User: The target is a phage protein, possibly just one domain of it, and the binder is a nanobody. What is the site like?

Target: MNMNAEPIKKSLYDKLKAQGVNRVKLCFSGGSDEGFLDVFIYPEFDYKDEAARDLVKEVENWAWEVYSYSGAGEGNDYGDNITYDLVENTVETEEWYMERTYGDSSEGELVVEDEE

Starting nanobody: QVQLQESGGGLVQAGGSLRLSCAASGHTDSLYVMGWFRQAPGKEREFVGAINVITDRTSYADSVKDRFTISRDNAKNTVYLEMNNLKPEDTAVYYCAARPNSEKYPGPIYGIDYWGQGTQVTVSS

The two are predicted to dock like this:
Amino acid sequence: MNMNAEPIKKSLYDKLKAQGVNRVKLCFSGGSDEGFLDVFIYPEFDYKDEAARDLVKEVENWAWEVYSYSGAGEGNDYGDNITYDLVENTVETEEWYMERTYGDSSEGELVVEDEE
Amino acid sequence: QVQLQESGGGLVQAGGSLRLSCAASGHTDSLYVMGWFRQAPGKEREFVGAINVITDRTSYADSVKDRFTISRDNAKNTVYLEMNNLKPEDTAVYYCAARPNSEKYPGPIYGIDYWGQGTQVTVSS
């Protein structure tokens, strides 16, 4: 079940546009641990640039004001990606979760090692 | 590339405290997450906690939440693990870990590119 996208705060939207940002992606993840957020800004920013790092902090702070995401869960890791397209002014949501899949199997003769 | 060096391990009595350090060197500009894992003898390696090195937001495993705290010294590319109220079950080799920002492997436990050599923590009863 996809998360509902929250409106972006006007002041943050204006700042992102002024800095030339085309897209912001929020990657929430959870599971047996506390929830976690990875923020991606496009075009890709240089982590050495303090202004770019401050922008990531502003996005993360806003995201945690309007979203809640628990890492506590009963099973496999899961997540929700929310992408804000600042050129088309659209928002997409995407849900994912980890599942086990099985590959091919094989058989062989049991070999008993000689005792020496 | 990136090298991680842990320090601060040792022997401590149950109920005590210990602080581990992890110094990162090399091409550290690309790092996005740093954190800690641990491995007790005969057990699988398990996540302890992580910090986003851009935002300083932390995440912890349930088993250590409220007892362990991760912090960072921006100027020294160093991450700390403050361990309080230690229990014998916290005995393990503690590893520093780090990863870059990657859309392929978001989250604190995936896509770890760099590991330290480990430091032993022993909690006596």

Reply: It spans target strands carrying Phe36, Asp38 and Phe40, a helix carrying Val56, Glu60 and Trp64, and loops carrying Asp33, Tyr47 and Asp77, so acidic groups lie among aromatic ones. All structures and outcomes here come from comparing computed models, not from measurement. Numbering runs sequentially along each chain rather than by an antibody scheme, and every mutation is in the binder.

User: What's the verdict on Ile109Tyr?

Reply: Favourable: predicted binding improves. In CDR3, Ile109 only grazes target Asp77. Tyrosine rests against it and also reaches target Asp33 with a hydrogen bond, suggesting that these acidic loops suit a hydrogen-bond donor. This mutant becomes the baseline.

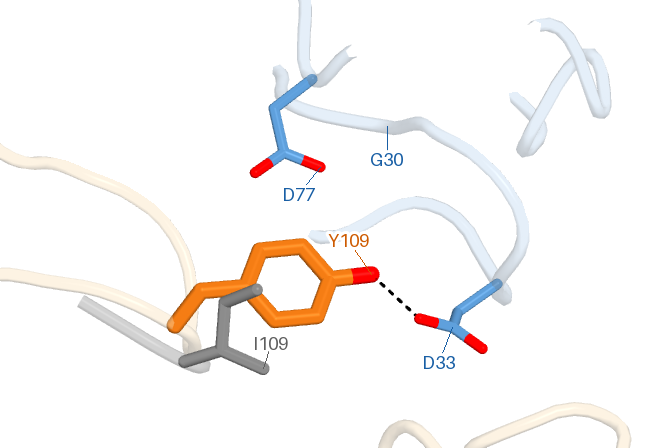
Ile109Tyr, with the old side chain gray, the new one orange, and target Gly30, Asp33 and Asp77 blue. Dashes in these pictures mark polar contacts in a single prediction; the text counts only contacts that most of the models share.

User: Does the Ser102Asn mutant outperform the baseline?

Reply: No, they are predicted to perform alike. Either small polar side chain at this CDR3 position only brushes target Phe40. Serine stays.

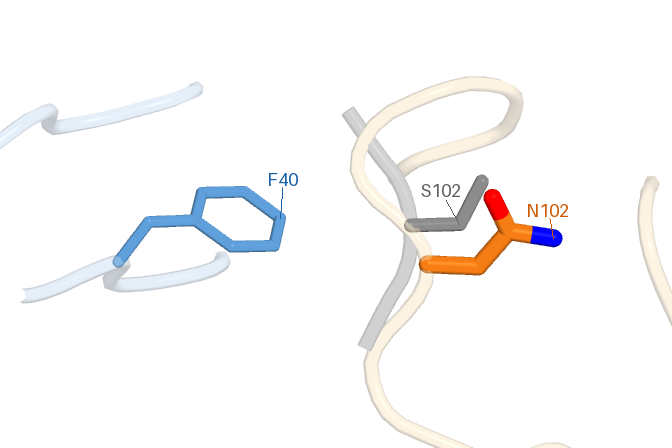
Ser102Asn beside target Phe40.

User: True or false: Ser102Phe weakens binding.

Reply: True, predicted binding is far weaker. The mutant cannot be placed reliably on the target. A bulky ring may not fit where serine and asparagine do, but serine's faint contact with target Phe40 doesn't explain so large a loss.

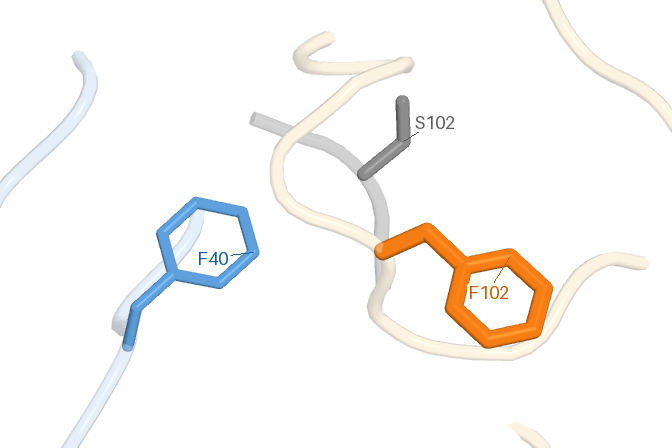
Ser102Phe beside target Phe40.

User: Is Tyr32Leu an improvement over the baseline?

Reply: No, it's a large predicted step backward. In CDR1, Tyr32 lies against target Asp38 and hydrogen-bonds to the backbone of target Val39. Leucine keeps the packing but has no hydroxyl for the bond. Binder Ser59, Asn101 and Tyr109 lose hydrogen bonds too, so Tyr32 may help seat the whole interface.

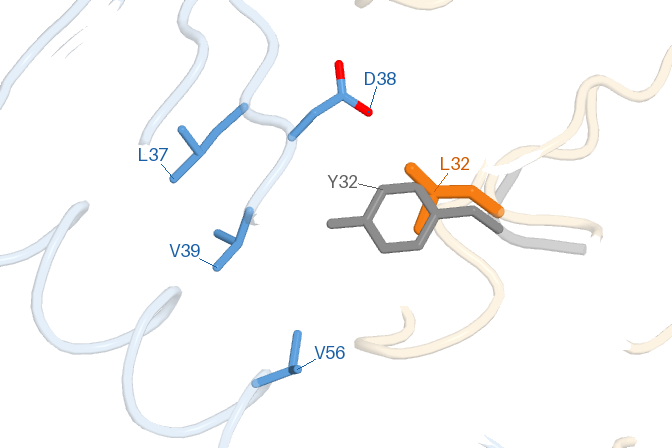
Tyr32Leu with target Leu37, Asp38, Val39 and Val56.

User: Is Pro106Arg tolerated without loss of affinity?

Reply: No, predicted affinity drops. This CDR3 proline sits on target Cys27 and Asp38. Arginine contacts target Cys27 and Phe40 but brings its positive charge close to target Lys25. Repulsion is a plausible cause, even at a site rich in acids.

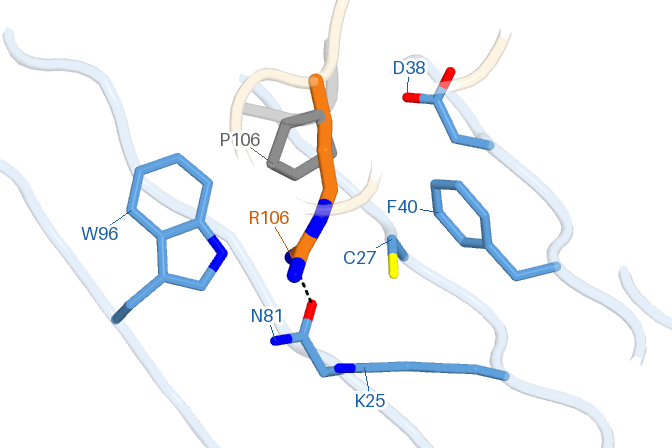
Pro106Arg with target Lys25, Cys27, Asp38 and Phe40.

User: What's the verdict on Val53Ile?

Reply: Neutral. Modelled binding is about the same. Neither side chain at this CDR2 position touches the target consistently, so the extra carbon seems to have nothing to engage. Valine stays.

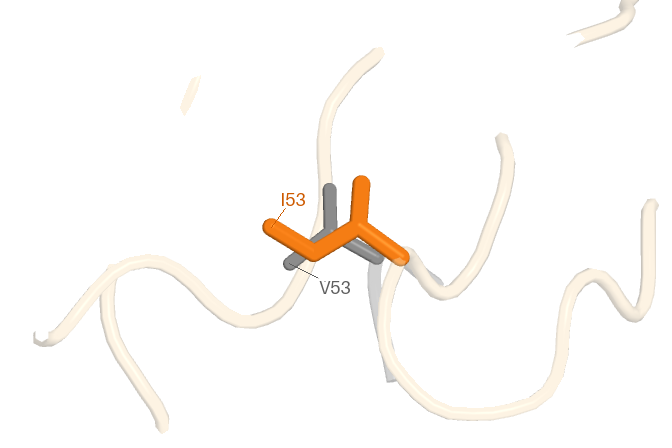
Val53Ile, with no target residue near enough to draw.

User: Does Gly107Ala outperform the baseline?

Reply: No, it is predicted to underperform badly. The backbone of Gly107, in CDR3, hydrogen-bonds to target Asp38. Alanine loses that bond and merely skims target Ser29 and Trp96, while binder Tyr109 lets go of target Asp33. The loop probably needs glycine's small size or backbone freedom to approach so closely.

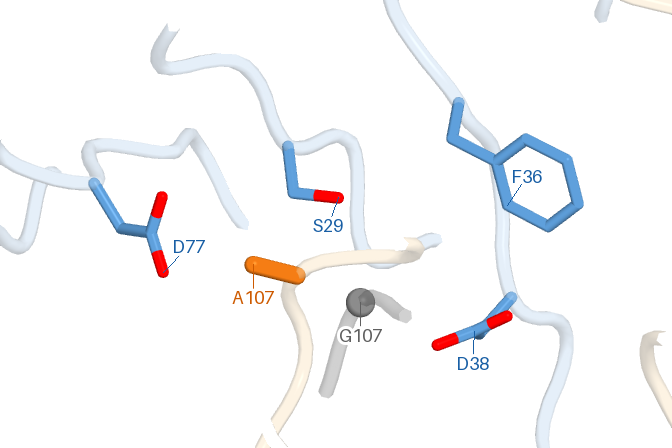
Gly107Ala with target Ser29, Phe36, Asp38 and Asp77.

User: True or false: Pro106Ile makes a weaker binder.

Reply: False; computed binding barely shifts. Isoleucine keeps proline's contacts with target Cys27 and Asp38 and adds target Phe40 and Trp96, without evident benefit. Set beside arginine, this suggests that nonpolar character matters more here than proline's ring. The baseline keeps proline.

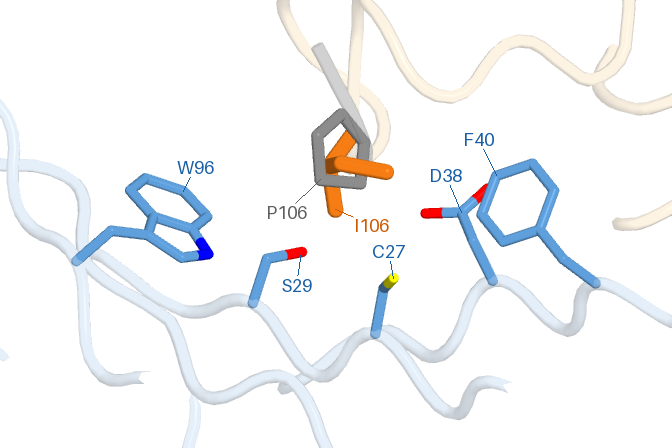
Pro106Ile with target Cys27, Asp38, Phe40 and Trp96.

User: Is Tyr32Arg an improvement?

Reply: No, the prediction is a step backward. Arginine keeps the bond to the backbone of target Val39 and adds one to target Tyr47, but stops leaning on target Asp38. Binder Ser59 and Glu103 also lose contacts. Keeping the backbone bond may be why arginine costs less than leucine.

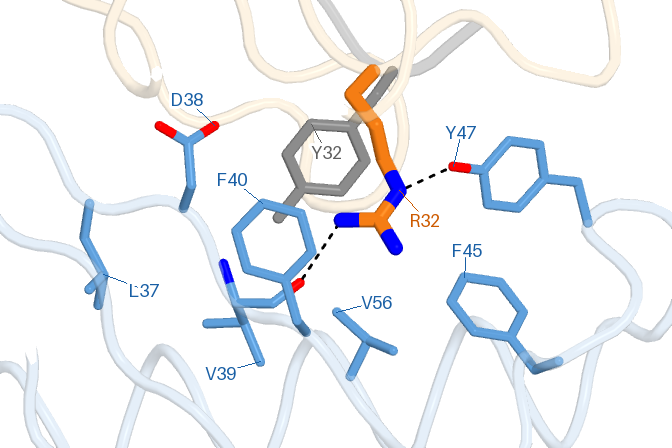
Tyr32Arg with target Asp38, Val39 and Tyr47.

User: Is Ile54Trp + Glu103Asn tolerated without loss of affinity?

Reply: Yes, and predicted affinity even improves. In CDR2, tryptophan keeps isoleucine's contacts with target Arg53 and Val56 and trades target Tyr47 for Phe45. In CDR3, Asn103 gives up glutamate's packing and hydrogen bond with target Tyr42 and hardly reaches target Phe40. Elsewhere, binder Tyr109 gains a bond to the backbone of target Gly30.

The broad ring may cover the surface better, and shedding a negative charge may suit an acidic target, but neither mutation is tried alone, so neither can take the credit. Both join Tyr109 in the baseline.

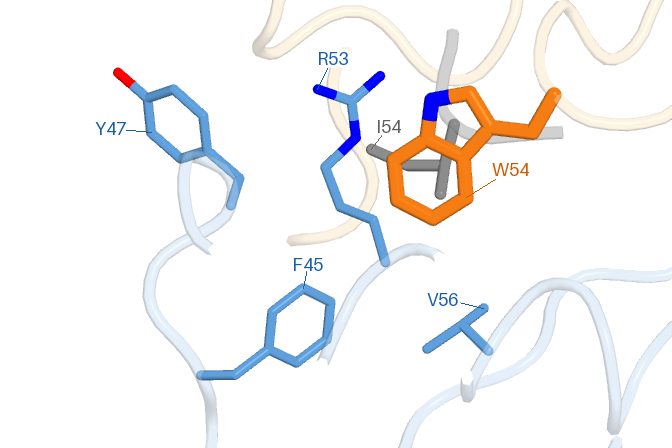
Ile54Trp with target Phe45, Tyr47, Arg53 and Val56.

User: What's the verdict on Gly107Tyr?

Reply: Unfavourable, with much weaker predicted binding. Tyrosine settles against target Trp96, but the backbone bond to target Asp38 disappears, as does binder Pro106's contact with that residue. Small and large replacements both lose this bond, which points to a need for glycine itself.

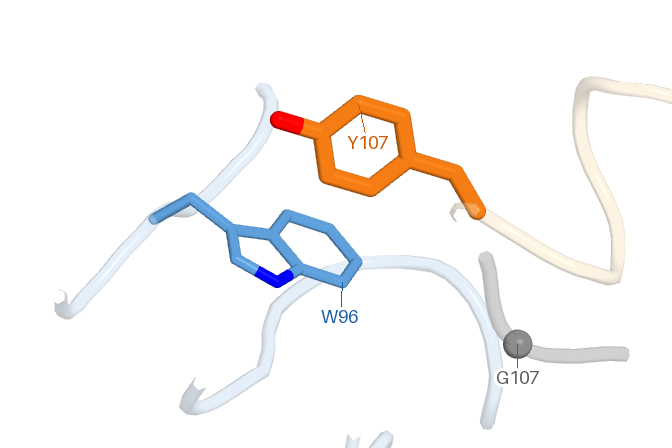
Gly107Tyr near target Trp96, with the old binder laid onto the new pose.

User: Does Tyr32Phe outperform the baseline?

Reply: No, it falls far short in the prediction. In this baseline, Tyr32 hydrogen-bonds to both target Glu60 and the backbone of target Val39. Phenylalanine still rests on target Asp38 but makes neither bond, and binder Asn52 and Asn101 lose their bonds to the same partners. Only the hydroxyl is removed, so it appears to hold this polar network together.

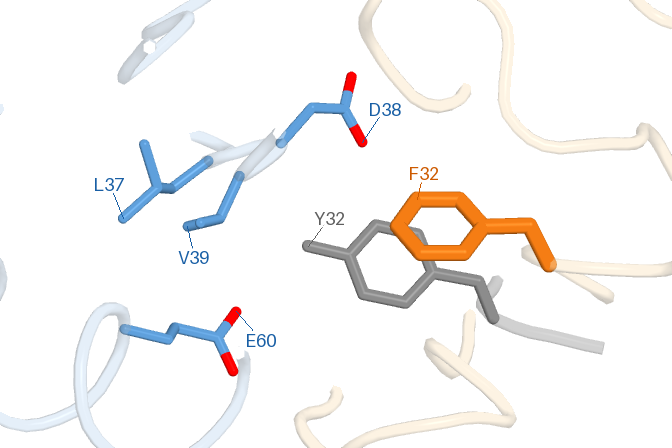
Tyr32Phe with target Leu37, Asp38, Val39 and Glu60.

User: True or false: Trp54Gln weakens binding.

Reply: True, it is expected to bind far more weakly. Tryptophan covers target Phe45, Arg53 and Val56, whereas glutamine yields no trustworthy complex to inspect. Since isoleucine and tryptophan both sit on this patch, it probably calls for a sizeable hydrophobic side chain.

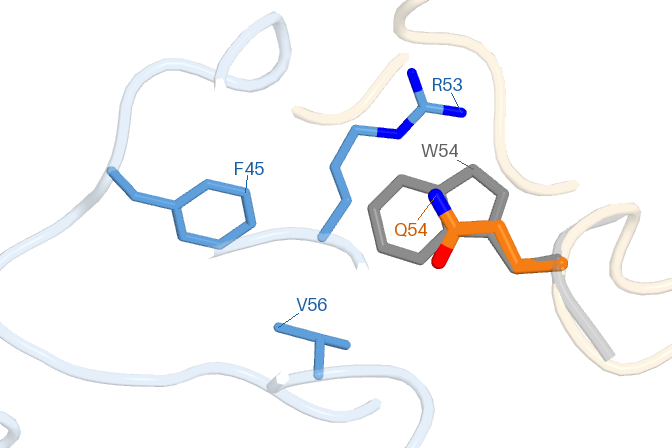
Trp54Gln laid onto the earlier design's pose, with target Phe45, Arg53 and Val56.

User: Is Asn52His + Arg57Leu an improvement over the baseline?

Reply: No, it's a major predicted setback. In the baseline's CDR2, Asn52 hydrogen-bonds to target Glu60 and Arg57 lies against target Trp64. Histidine may not fit that bond's geometry, and leucine removes a positive charge facing an acidic site. The mutant's placement is too uncertain to check either idea, and the two effects can't be separated.

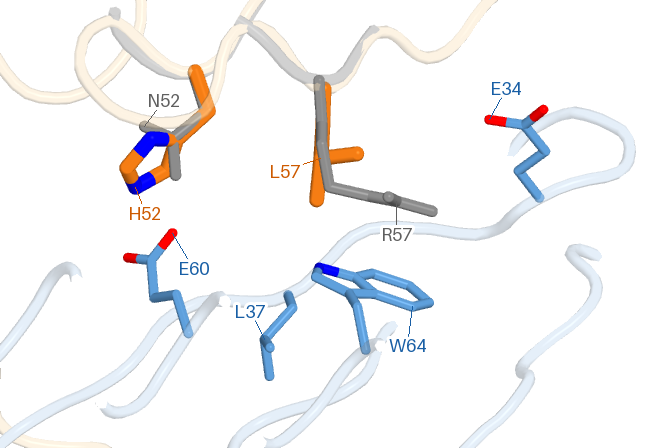
Asn52His + Arg57Leu laid onto the earlier design's pose, with target Glu34, Leu37, Glu60 and Trp64.

User: Is Val33Tyr tolerated?

Reply: No, computed affinity falls sharply. Val33, in CDR1, touches target Phe36. Tyrosine instead hydrogen-bonds to target Asp38 and the backbone of target Leu37. Despite these and other new contacts, binder Tyr32 loses its bond to target Glu60, and binder Pro106 leaves target Cys27 and Asp38. The larger residue seems to displace more valuable interactions than it adds.

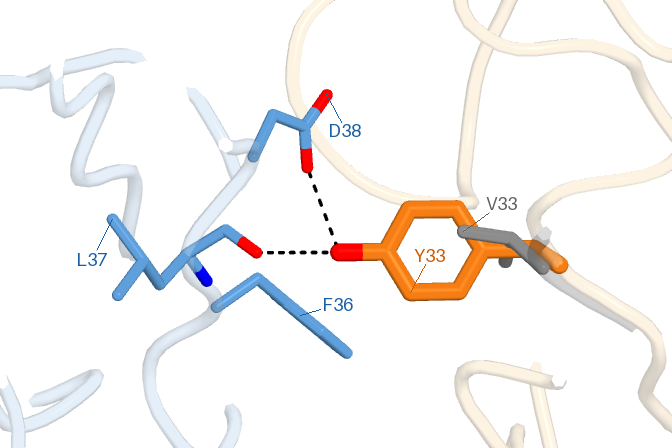
Val33Tyr with target Phe36, Leu37 and Asp38.

User: What's the verdict on Thr55Asn + Asn101Arg?

Reply: Unfavourable, with far weaker modelled binding. Thr55, in CDR2, nestles against target Lys57 and Glu60. Asn101, in CDR3, bonds to the backbone of target Val39 and touches target Phe40. Arginine may be too long for that spot, but no dependable bound structure emerges, and either mutation could be responsible.

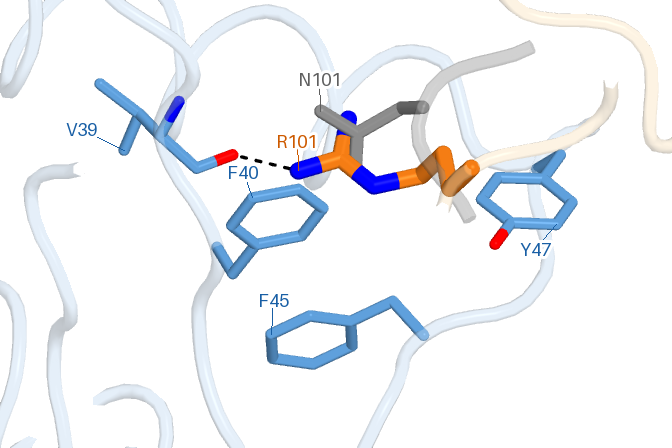
Asn101Arg with target Val39, Phe40, Phe45 and Tyr47.

User: Does Tyr109Gln outperform the baseline?

Reply: Yes, it is predicted to bind better. Tyrosine here bonds to the backbone of target Gly30 and leans on target Asn76. Glutamine instead hydrogen-bonds to target Asp77. Elsewhere, binder Trp54 moves its contact from target Phe45 to Tyr47, which binder Asn101 now touches as well. The progression from isoleucine through tyrosine to glutamine suggests that hydrogen bonding matters more here than bulk. Gln109 is carried forward.

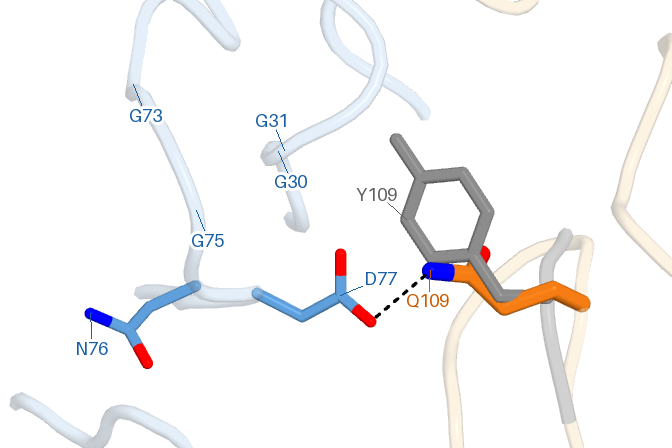
Tyr109Gln with target Gly30, Asn76 and Asp77.

User: Which design comes out best overall?

Reply: The one carrying Ile54Trp + Glu103Asn + Ile109Gln relative to the start. It is predicted to bind far better than the starting nanobody, and its interface is modelled with confidence.

Final nanobody: QVQLQESGGGLVQAGGSLRLSCAASGHTDSLYVMGWFRQAPGKEREFVGAINVWTDRTSYADSVKDRFTISRDNAKNTVYLEMNNLKPEDTAVYYCAARPNSNKYPGPQYGIDYWGQGTQVTVSS

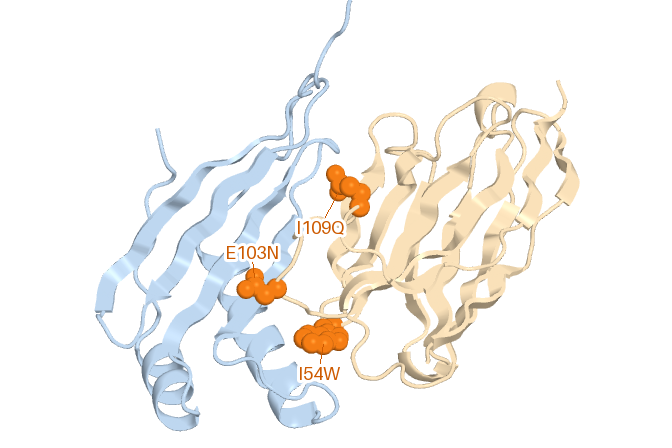
The final complex, with the target pale blue, the binder pale orange, and the side chains that differ from the start as orange spheres.

User: What does this target want from a binder?

Reply: The predictions favor a closely fitted polar core around target Asp38, Val39 and Glu60. Binder Tyr32 supplies both a ring and a hydroxyl, and binder Gly107 brings its backbone to Asp38. Binder Asn52 and Asn101 add hydrogen bonds and Arg99 a salt bridge, though no mutant isolates their value.

Around that core, they favor hydrophobic binder residues: a large one at 54, best seen as tryptophan alongside Asn103, compact valine at 33 against target Phe36, and proline or isoleucine at 106. Binder position 109 does best with a hydrogen-bond donor, especially glutamine reaching target Asp77.

They disfavor replacing binder Tyr32 or Gly107, aromatic bulk at 33 or 102, glutamine at 54, and a positive charge at 106 near target Lys25. Extra contacts alone don't promise stronger predicted binding, particularly when they disturb the core's hydrogen bonds.